Designing a minibinder for a carboxymuconolactone decarboxylase-like domain-containing protein

Target sequence: MDYKEISKRTVGHLYQAHTSIRNSGMDNALIALAELRISQLNGCSYCCSFHSNELREMGLEQSLIDKIPGYKHSVSFSTRQVLVLRWADAVTNLTEETEYILKELQQEFPEKEVVELTASISLMNALNRLRISLGDKF

Starting binder: NLAERFFELLGELIRRLPPAYRDWLERRWRENRREWRRRGGSDRLPRRLRERLLSKAYVIAHAFEFQPDDDDPETQAEIRELLRRAREIQRRYQ

Co-folded model of the target and the binder:
């Protein structure tokens, strides 16, 4: 189903929001990292492919990308990378841990970036679900 | 030379992307082009470099999906034509 053309205005607004987030000033590698994690959690094959290639073009090593599913038990990720991955997990699942993680985020990121990251996570879940439910298989 | 055309098309497309995508894609594209030139600038791309360019073309094409509907039809048509030409070369390298 060509949902982007069928509902061009509505779907277009979602992609404009994505563009706005990517122009927000937050480190786009961190945003893409969170978005890849969300795509892995939802099982969106297309989105996993796009975000993993995006991260490689931004300079992340393939060996680090391969470790994302096990990030909680890896020493390879920076403090900020671990925080955005934890936030992606917590917001996606709406767990009780969000209060703890939010406090840690506020210590590392300006309030605007915390909001933009949270919006990115919420939006990527929606974009994943649209593609999985209505999109063509790849 | 097919490889030279591919580099030129990708460079043109990258420069039409917003800053959020352009700066890091352009840096990577320059690195790949420098490597290609050091290897003689041949029409034949070594497997590793070919895979990097195909990946870059994929990312660029999908980054344009995140662009809002452009009110300038002439600019939209130019981008679509550049993408079409890039896809043609991608197919010849696959």
């Amino acid at each position: 189903m060509d949902y982007k053309e069928i509902s061009k205005r509505t779907v277009g607004h979602l992609y404009q929001a994505h563009t706005s987030i990517r122009n927000s000033g937050m480190d786009n590698a961190l945003i893409a990292l969170a978005e890849l994690r969300i795509s892995q959690l939802n099982g969106c094959s297309y989105c996993c492919s796009f975000h993993s290639n995006e991260l490689r073009e931004m300079g992340l090593e393939q060996s680090l990308i391969d470790k994302i599913p096990g990030y909680k038990h890896s020493v390879s990720f920076s403090t900020r990378q671990v925080l955005v991955l934890r936030w992606a997990d917590a917001v996606t699942n709406l767990t009780e841990e969000t209060e703890y993680i939010l406090k840690e985020l506020q210590q590392e990121f300006p309030e605007k970036e915390v909001v933009e990251l949270t919006a990115s996570i919420s939006l990527m879940n929606a974009l994943n679900r649209l593609r999985i439910s209505l999109g063509d298989k790849f | 030379n097919l490889a030279e055309r591919f580099f030129e098309l990708l460079g043109e497309l990258i420069r039409r992307l917003p800053p959020a995508y352009r700066d890091w894609l352009e840096r990577r594209w320059r690195e790949n082009r420098r490597e290609w030139r050091r290897r003689g600038g041949s029409d034949r791309l070594p497997r590793r470099l070919r895979e990097r360019l195909l990946s870059k073309a994929y990312v660029i094409a999908h980054a344009f999906e995140f662009q809002p509907d452009d009110d300038d039809p002439e600019t939209q048509a130019e981008i679509r034509e550049l993408l079409r030409r890039a896809r043609e070369i991608q197919r010849r390298y696959q």

All structures and binding effects described here are computed rather than measured.

Round 1 makes the replacement Arg52Tyr in the binder's third helix, and the variant ranks lower than the starting design. Arg52 sits near the target's Arg56, so a neutral side chain might be expected to relieve repulsion between positive charges. With tyrosine, however, the model cannot place the binder with confidence, leaving no contacts to explain the decline. Arg52 stays.

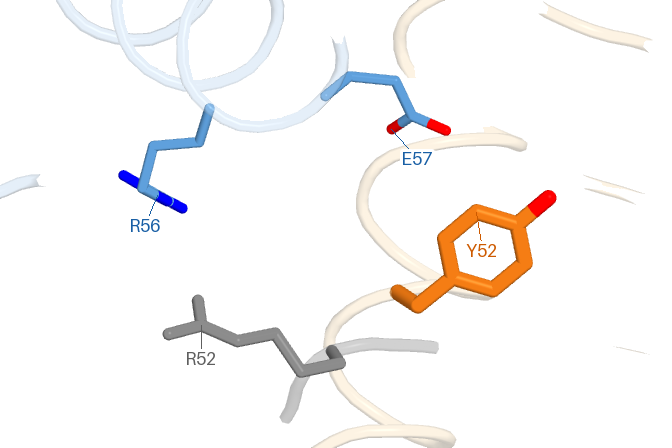
Arg52Tyr beside the target's Arg56 and Glu57, with the old side chain in gray, the new one in orange and target residues in blue. These views use one predicted model apiece and draw its polar contacts as dashes; only those that persist from model to model count as bonds in the text.

Round 2 tries Phe66Trp, also in the third helix, and predicted affinity increases. Phenylalanine rests against the target's Tyr15, His18 and Phe50, with a backbone hydrogen bond to Thr19. Tryptophan gives up Tyr15 and Thr19, keeps His18 and Phe50, and reaches Tyr46, Cys47, His51, Met124 and Leu127. The larger ring probably fills this largely aromatic and nonpolar pocket more completely. Although the binder's Glu65 loses its salt bridge to the target's Arg131, this design becomes the running best.

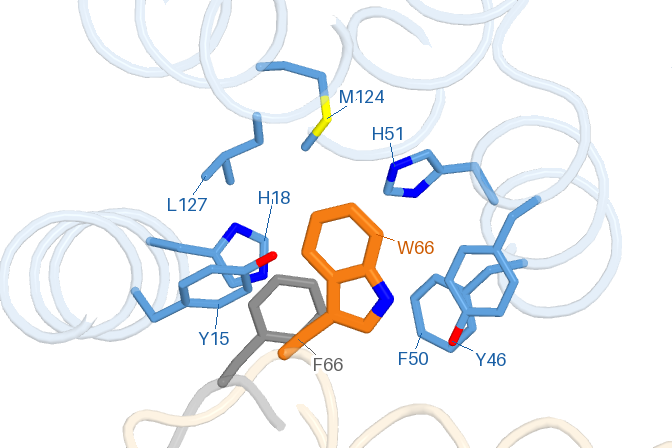
Phe66Trp among the target's Tyr15, His18, Tyr46, Phe50, His51, Met124 and Leu127.

In round 3, Arg28Ala in the binder's second helix ranks far lower than the running best. The arginine donates hydrogen bonds to the backbone of the target's Glu57 and Met58, which alanine's methyl group cannot do. Those bonds may help position this particular design, but the variant's placement is too uncertain to tell. The replacement is dropped.

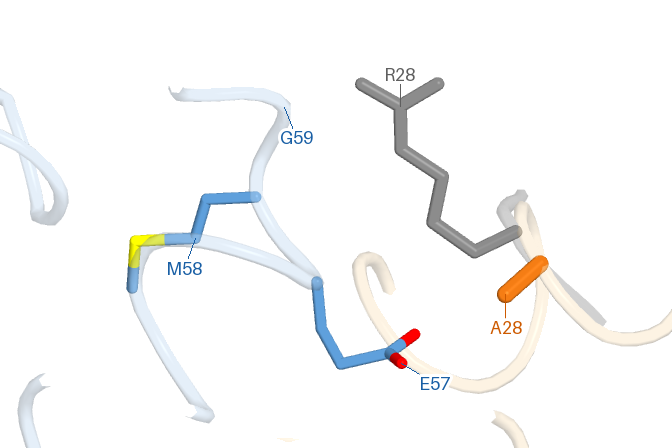
Arg28Ala, with the variant laid onto the earlier design's pose, near the target's Glu57, Met58 and Gly59.

Round 4 brings Lys56Leu to the third helix, a change predicted to stabilize the complex. Lysine lies against the target's Glu57 and forms a salt bridge with it. Leucine keeps the packing without the charge, and the binder's Arg28 takes up a salt bridge to Glu57 instead. The glutamate thus still has a positive partner, plausibly with better nonpolar support alongside. Leu56 joins Trp66 in the running best.

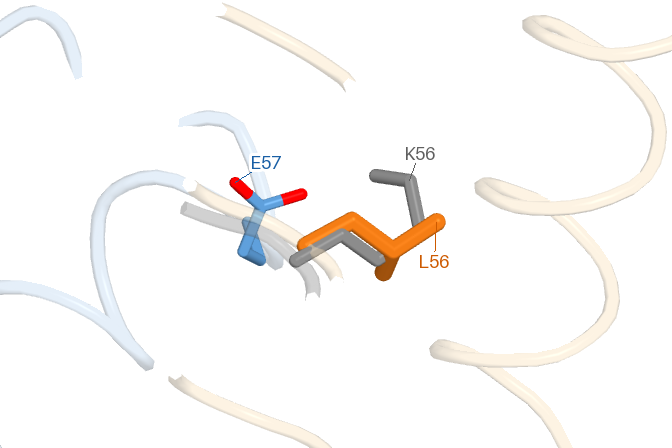
Lys56Leu next to the target's Glu57.

Pro19Lys, in round 5, leaves predicted affinity essentially unchanged. At the start of the binder's second helix, proline and lysine alike only graze the target's Asn23, which suggests that neither contributes much to the interface. The binder's Tyr21 slips off the target's Phe50 without evident cost. The running best keeps its proline.

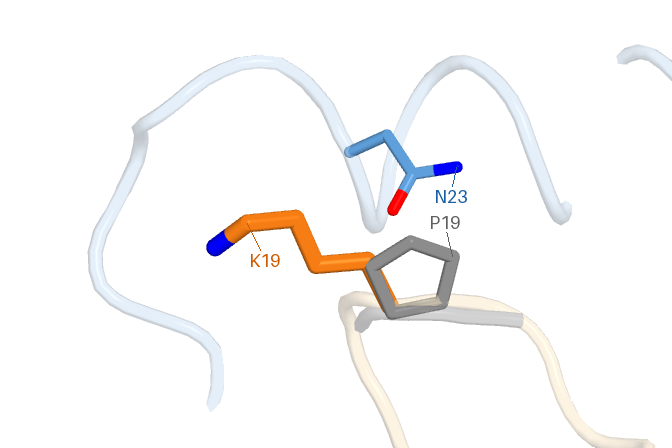
Pro19Lys near the target's Asn23.

Round 6 applies Arg28Ala to the design that now carries Leu56, and it ranks about level with the running best. Arginine's packing and salt bridge with the target's Glu57 dwindle to a faint touch from alanine. The salt bridge therefore appears dispensable here. Perhaps Leu56 offers support that was missing in round 3: the same replacement can fare very differently when a neighbor changes. With nothing gained, Arg28 remains.

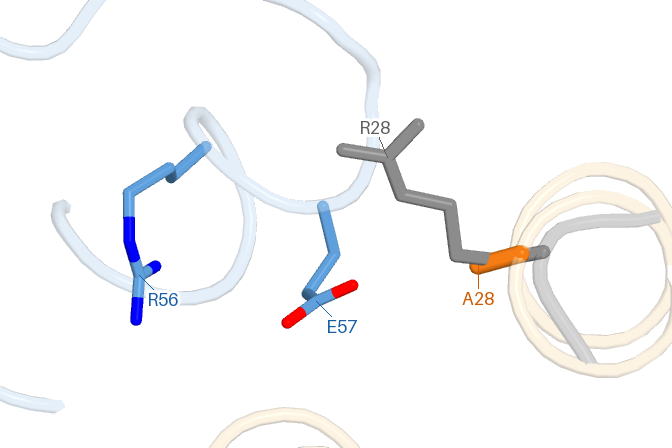
Arg28Ala beside the target's Arg56 and Glu57.

With Trp66Phe in round 7, the binder is less likely to bind, by the model. The smaller ring still meets the target's His18, Phe50 and His51, but no longer reaches Tyr46, Cys47, Met124 or Leu127. This supports the idea that the pocket rewards size as well as aromatic character. Trp66 is retained.

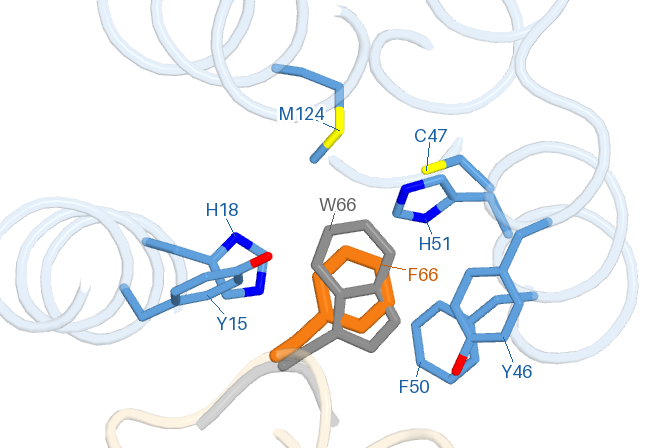
Trp66Phe with the target's Tyr15, His18, Tyr46, Cys47, Phe50, His51 and Met124.

Round 8 tests Gln67Asn in the loop after the binder's third helix, and predicted affinity decreases sharply. Both amides form a hydrogen bond with the target's Thr19, but the backbone bond from position 67 to the target's Lys4 disappears, as does the bond between the binder's Tyr21 and the target's His18. Asparagine is one carbon shorter, so reaching Thr19 may pull the loop out of position. Gln67 stays.

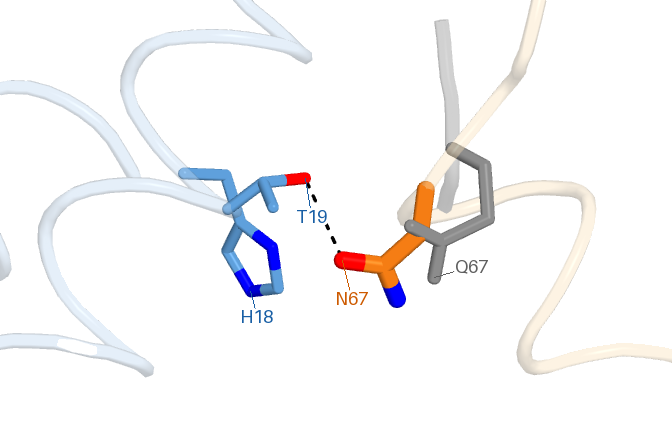
Gln67Asn near the target's His18 and Thr19.

Round 9 combines Arg28Ile + Pro68Asp, and the pair is predicted to destabilize the complex substantially. Isoleucine still touches the target's Glu57 but cannot form a salt bridge. In the binder's loop, proline lies against the target's Tyr15 and Gln16, whereas aspartate trades Tyr15 for Gly12 and adds a hydrogen bond to Gln16. The binder's Leu56 also loses touch with Glu57. A branched residue in the helix or a less rigid loop could be responsible, but the effects cannot be separated. Neither is kept.

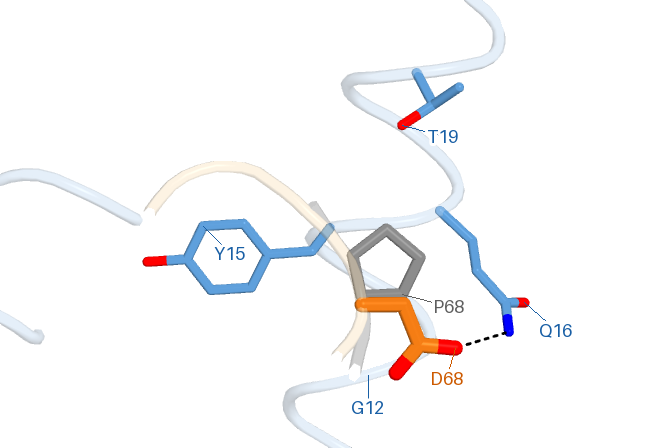
Pro68Asp with the target's Gly12, Tyr15, Gln16 and Thr19.

Arg28Met, the replacement in round 10, ranks far below the running best. Methionine is long and flexible like arginine but has no charge to pair with the target's Glu57, and the model finds no reliable binding arrangement. The missing salt bridge alone is a poor explanation, since alanine is tolerated in this same background. A bulky nonpolar group may suit the spot badly, though no contacts are available to confirm that. Arg28 is left in place.

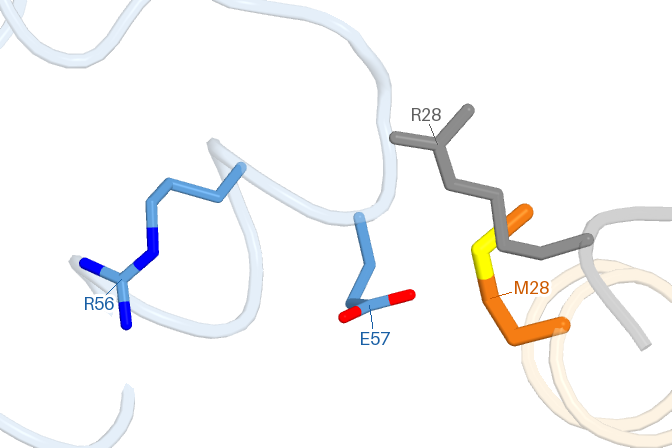
Arg28Met beside the target's Arg56 and Glu57.

In round 11, Ala20Asn + Tyr58Asn makes binding much less likely, by the model. At position 20 in the second helix, asparagine preserves alanine's packing with the target's Arg22 and Asn23 and its backbone bonds to Asn23 and Asn28, adding another hydrogen bond to Asn23. In the third helix, Tyr58 bonds to the target's Ser49 and leans on Asn53, while the shorter asparagine makes no lasting contact. The binder's Tyr21 and Ala63 also come away from the target's Phe50. Losing the tyrosine looks the likelier cause, though it is not tested alone. The pair is discarded.

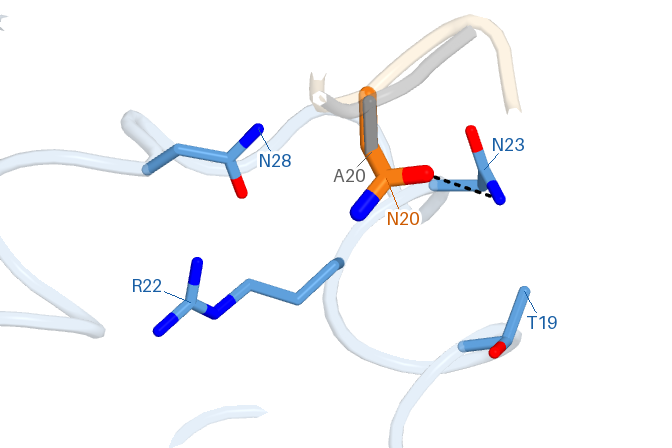
Ala20Asn among the target's Thr19, Arg22, Asn23 and Asn28.

Round 12 pairs Pro18Leu + Ala20Asn, with no appreciable change in predicted affinity. Leucine, in the loop before the binder's second helix, rests on the target's Thr19 just as proline does. Asn20 packs against the target's Thr19 and Arg22, keeping the backbone bond to Asn23 but not the one to Asn28. Asparagine is tolerated in this company, which adds to the suspicion on Tyr58Asn in round 11. The running best is unchanged.

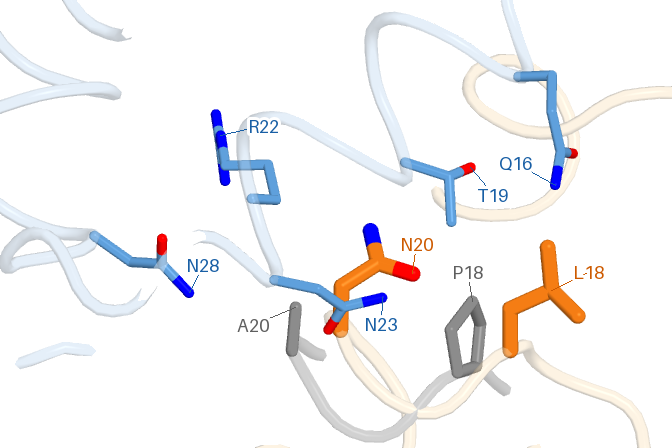
Ala20Asn and Pro18Leu near the target's Gln16, Thr19, Arg22, Asn23 and Asn28.

For round 13 the replacement is Tyr21Ala, in the second helix, and predicted affinity decreases. Tyrosine offers a hydrogen bond to the target's His18 and a ring to lay against Phe50, while alanine has no consistent contact with the target. His18 and Phe50 also border the binder's Trp66, so Tyr21 probably helps complete the same aromatic cluster. It is kept.

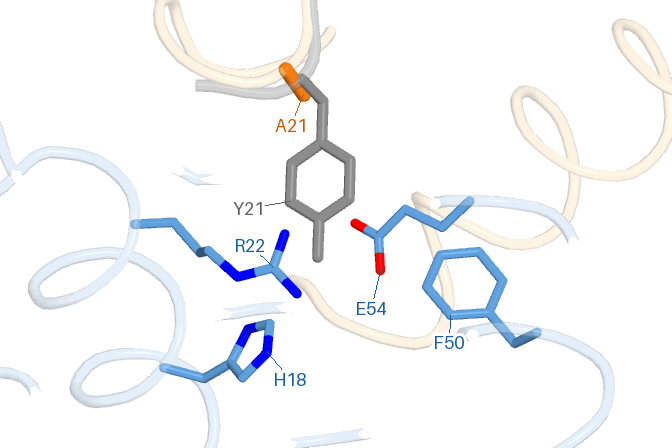
Tyr21Ala with the target's His18, Arg22, Phe50 and Glu54.

Round 14 introduces Ala20Ile, which is predicted to destabilize the complex severely. Isoleucine adds the target's Thr19 to alanine's packing partners, Arg22 and Asn23, but the backbone hydrogen bonds to Asn23 and Asn28 vanish. The neighboring binder residue Tyr21 also loses its bond to the target's His18. A bulky, branched side chain may hold the start of the helix away from this polar surface in a way that alanine and asparagine do not. Ala20 remains.

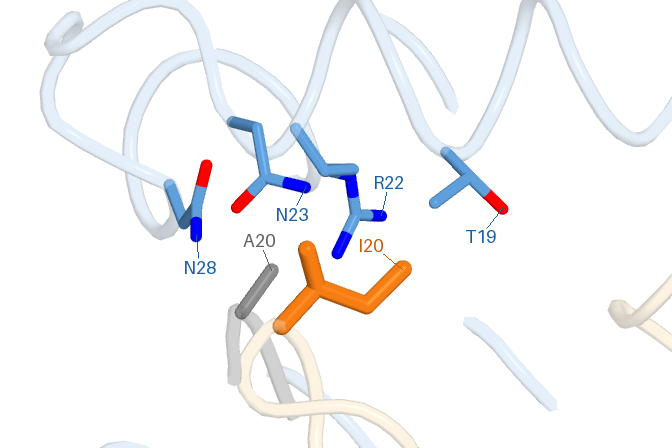
Ala20Ile among the target's Thr19, Arg22, Asn23 and Asn28.

In round 15, Trp24Phe + Ile60Val ranks higher than the running best. In the binder's second helix, tryptophan lies across the target's Glu54, Glu57 and Met58, and phenylalanine keeps only Glu57 and Met58. Position 60, in the third helix, has no persistent target contact with either side chain. The binder's Pro18 and Ala20 also shed some contacts, so the interface offers no obvious explanation. The smaller residues might let the helices settle better, but neither can be credited individually. Both enter the running best.

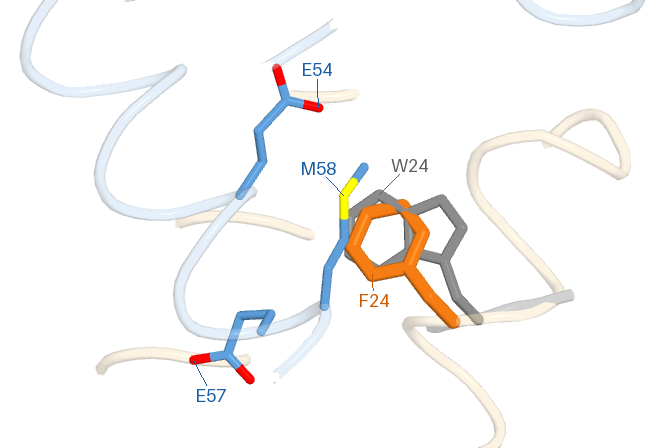
Trp24Phe against the target's Glu54, Glu57 and Met58.

Round 16 makes Trp66Phe in this updated design, and predicted affinity drops steeply. Phenylalanine returns to its starting contacts with the target's Tyr15, His18, Phe50 and Thr19, abandoning Tyr46, Cys47, His51, Met124 and Leu127. A new salt bridge between the binder's Asp71 and the target's Lys8 does not make up the difference. Again the pocket seems to need the larger ring, and Trp66 stays.

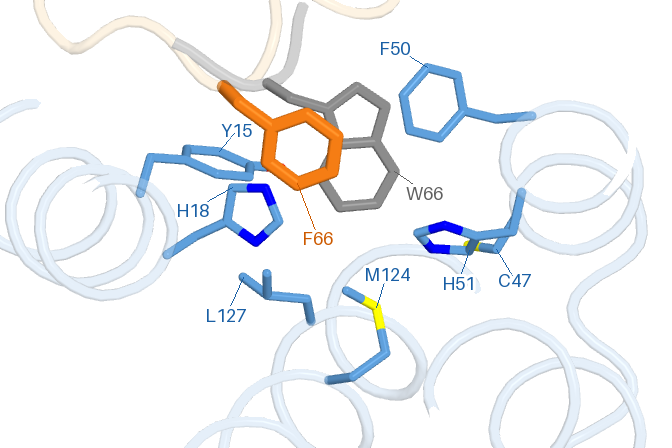
Trp66Phe among the target's Tyr15, His18, Cys47, Phe50, His51, Met124 and Leu127.

The overall best is the design from round 15, carrying Trp24Phe + Lys56Leu + Ile60Val + Phe66Trp. It ranks far higher than the start, and its interface is predicted with confidence.

Final binder: NLAERFFELLGELIRRLPPAYRDFLERRWRENRREWRRRGGSDRLPRRLRERLLSLAYVVAHAFEWQPDDDDPETQAEIRELLRRAREIQRRYQ

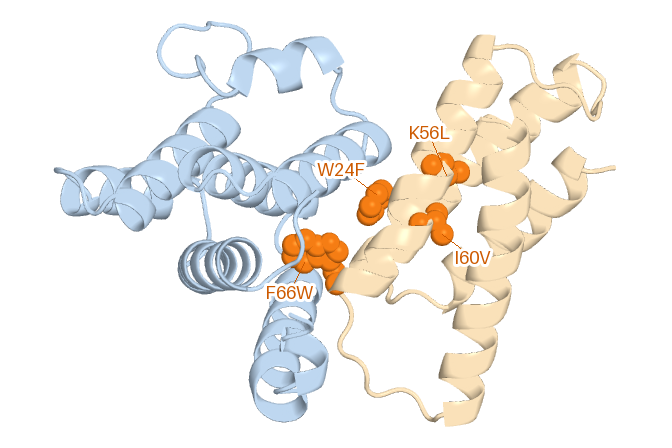
The final complex, with the target in pale blue, the binder in pale orange and side chains that differ from the start as orange spheres.

Above all, the predictions favor tryptophan at binder position 66, filling the pocket formed by the target's His18, Tyr46, Cys47, Phe50, His51, Met124 and Leu127. Around it they favor Tyr21, which combines an aromatic ring with a hydrogen bond, and Gln67 over the shorter asparagine. Binder Tyr58 probably matters too, reaching the target's Ser49 and Asn53. The binder's Val59, His62, Ala63 and Glu65 also make contact, but are never varied.

Near the target's Glu57 and Met58, the favored binder has leucine at 56 and phenylalanine at 24, the latter tested only with valine at 60. Arginine is the dependable choice at 28, where alanine is tolerated only once Leu56 is present. Position 20 suits a small residue that lets the backbone approach the target, while position 19 shows no preference between proline and lysine.

The predictions argue against shrinking binder residues 21, 66 or 67, placing isoleucine at 20 or methionine at 28, and exchanging Arg52 for tyrosine. They also caution against judging a design by its salt bridges, since against this target a well-filled pocket appears to matter more.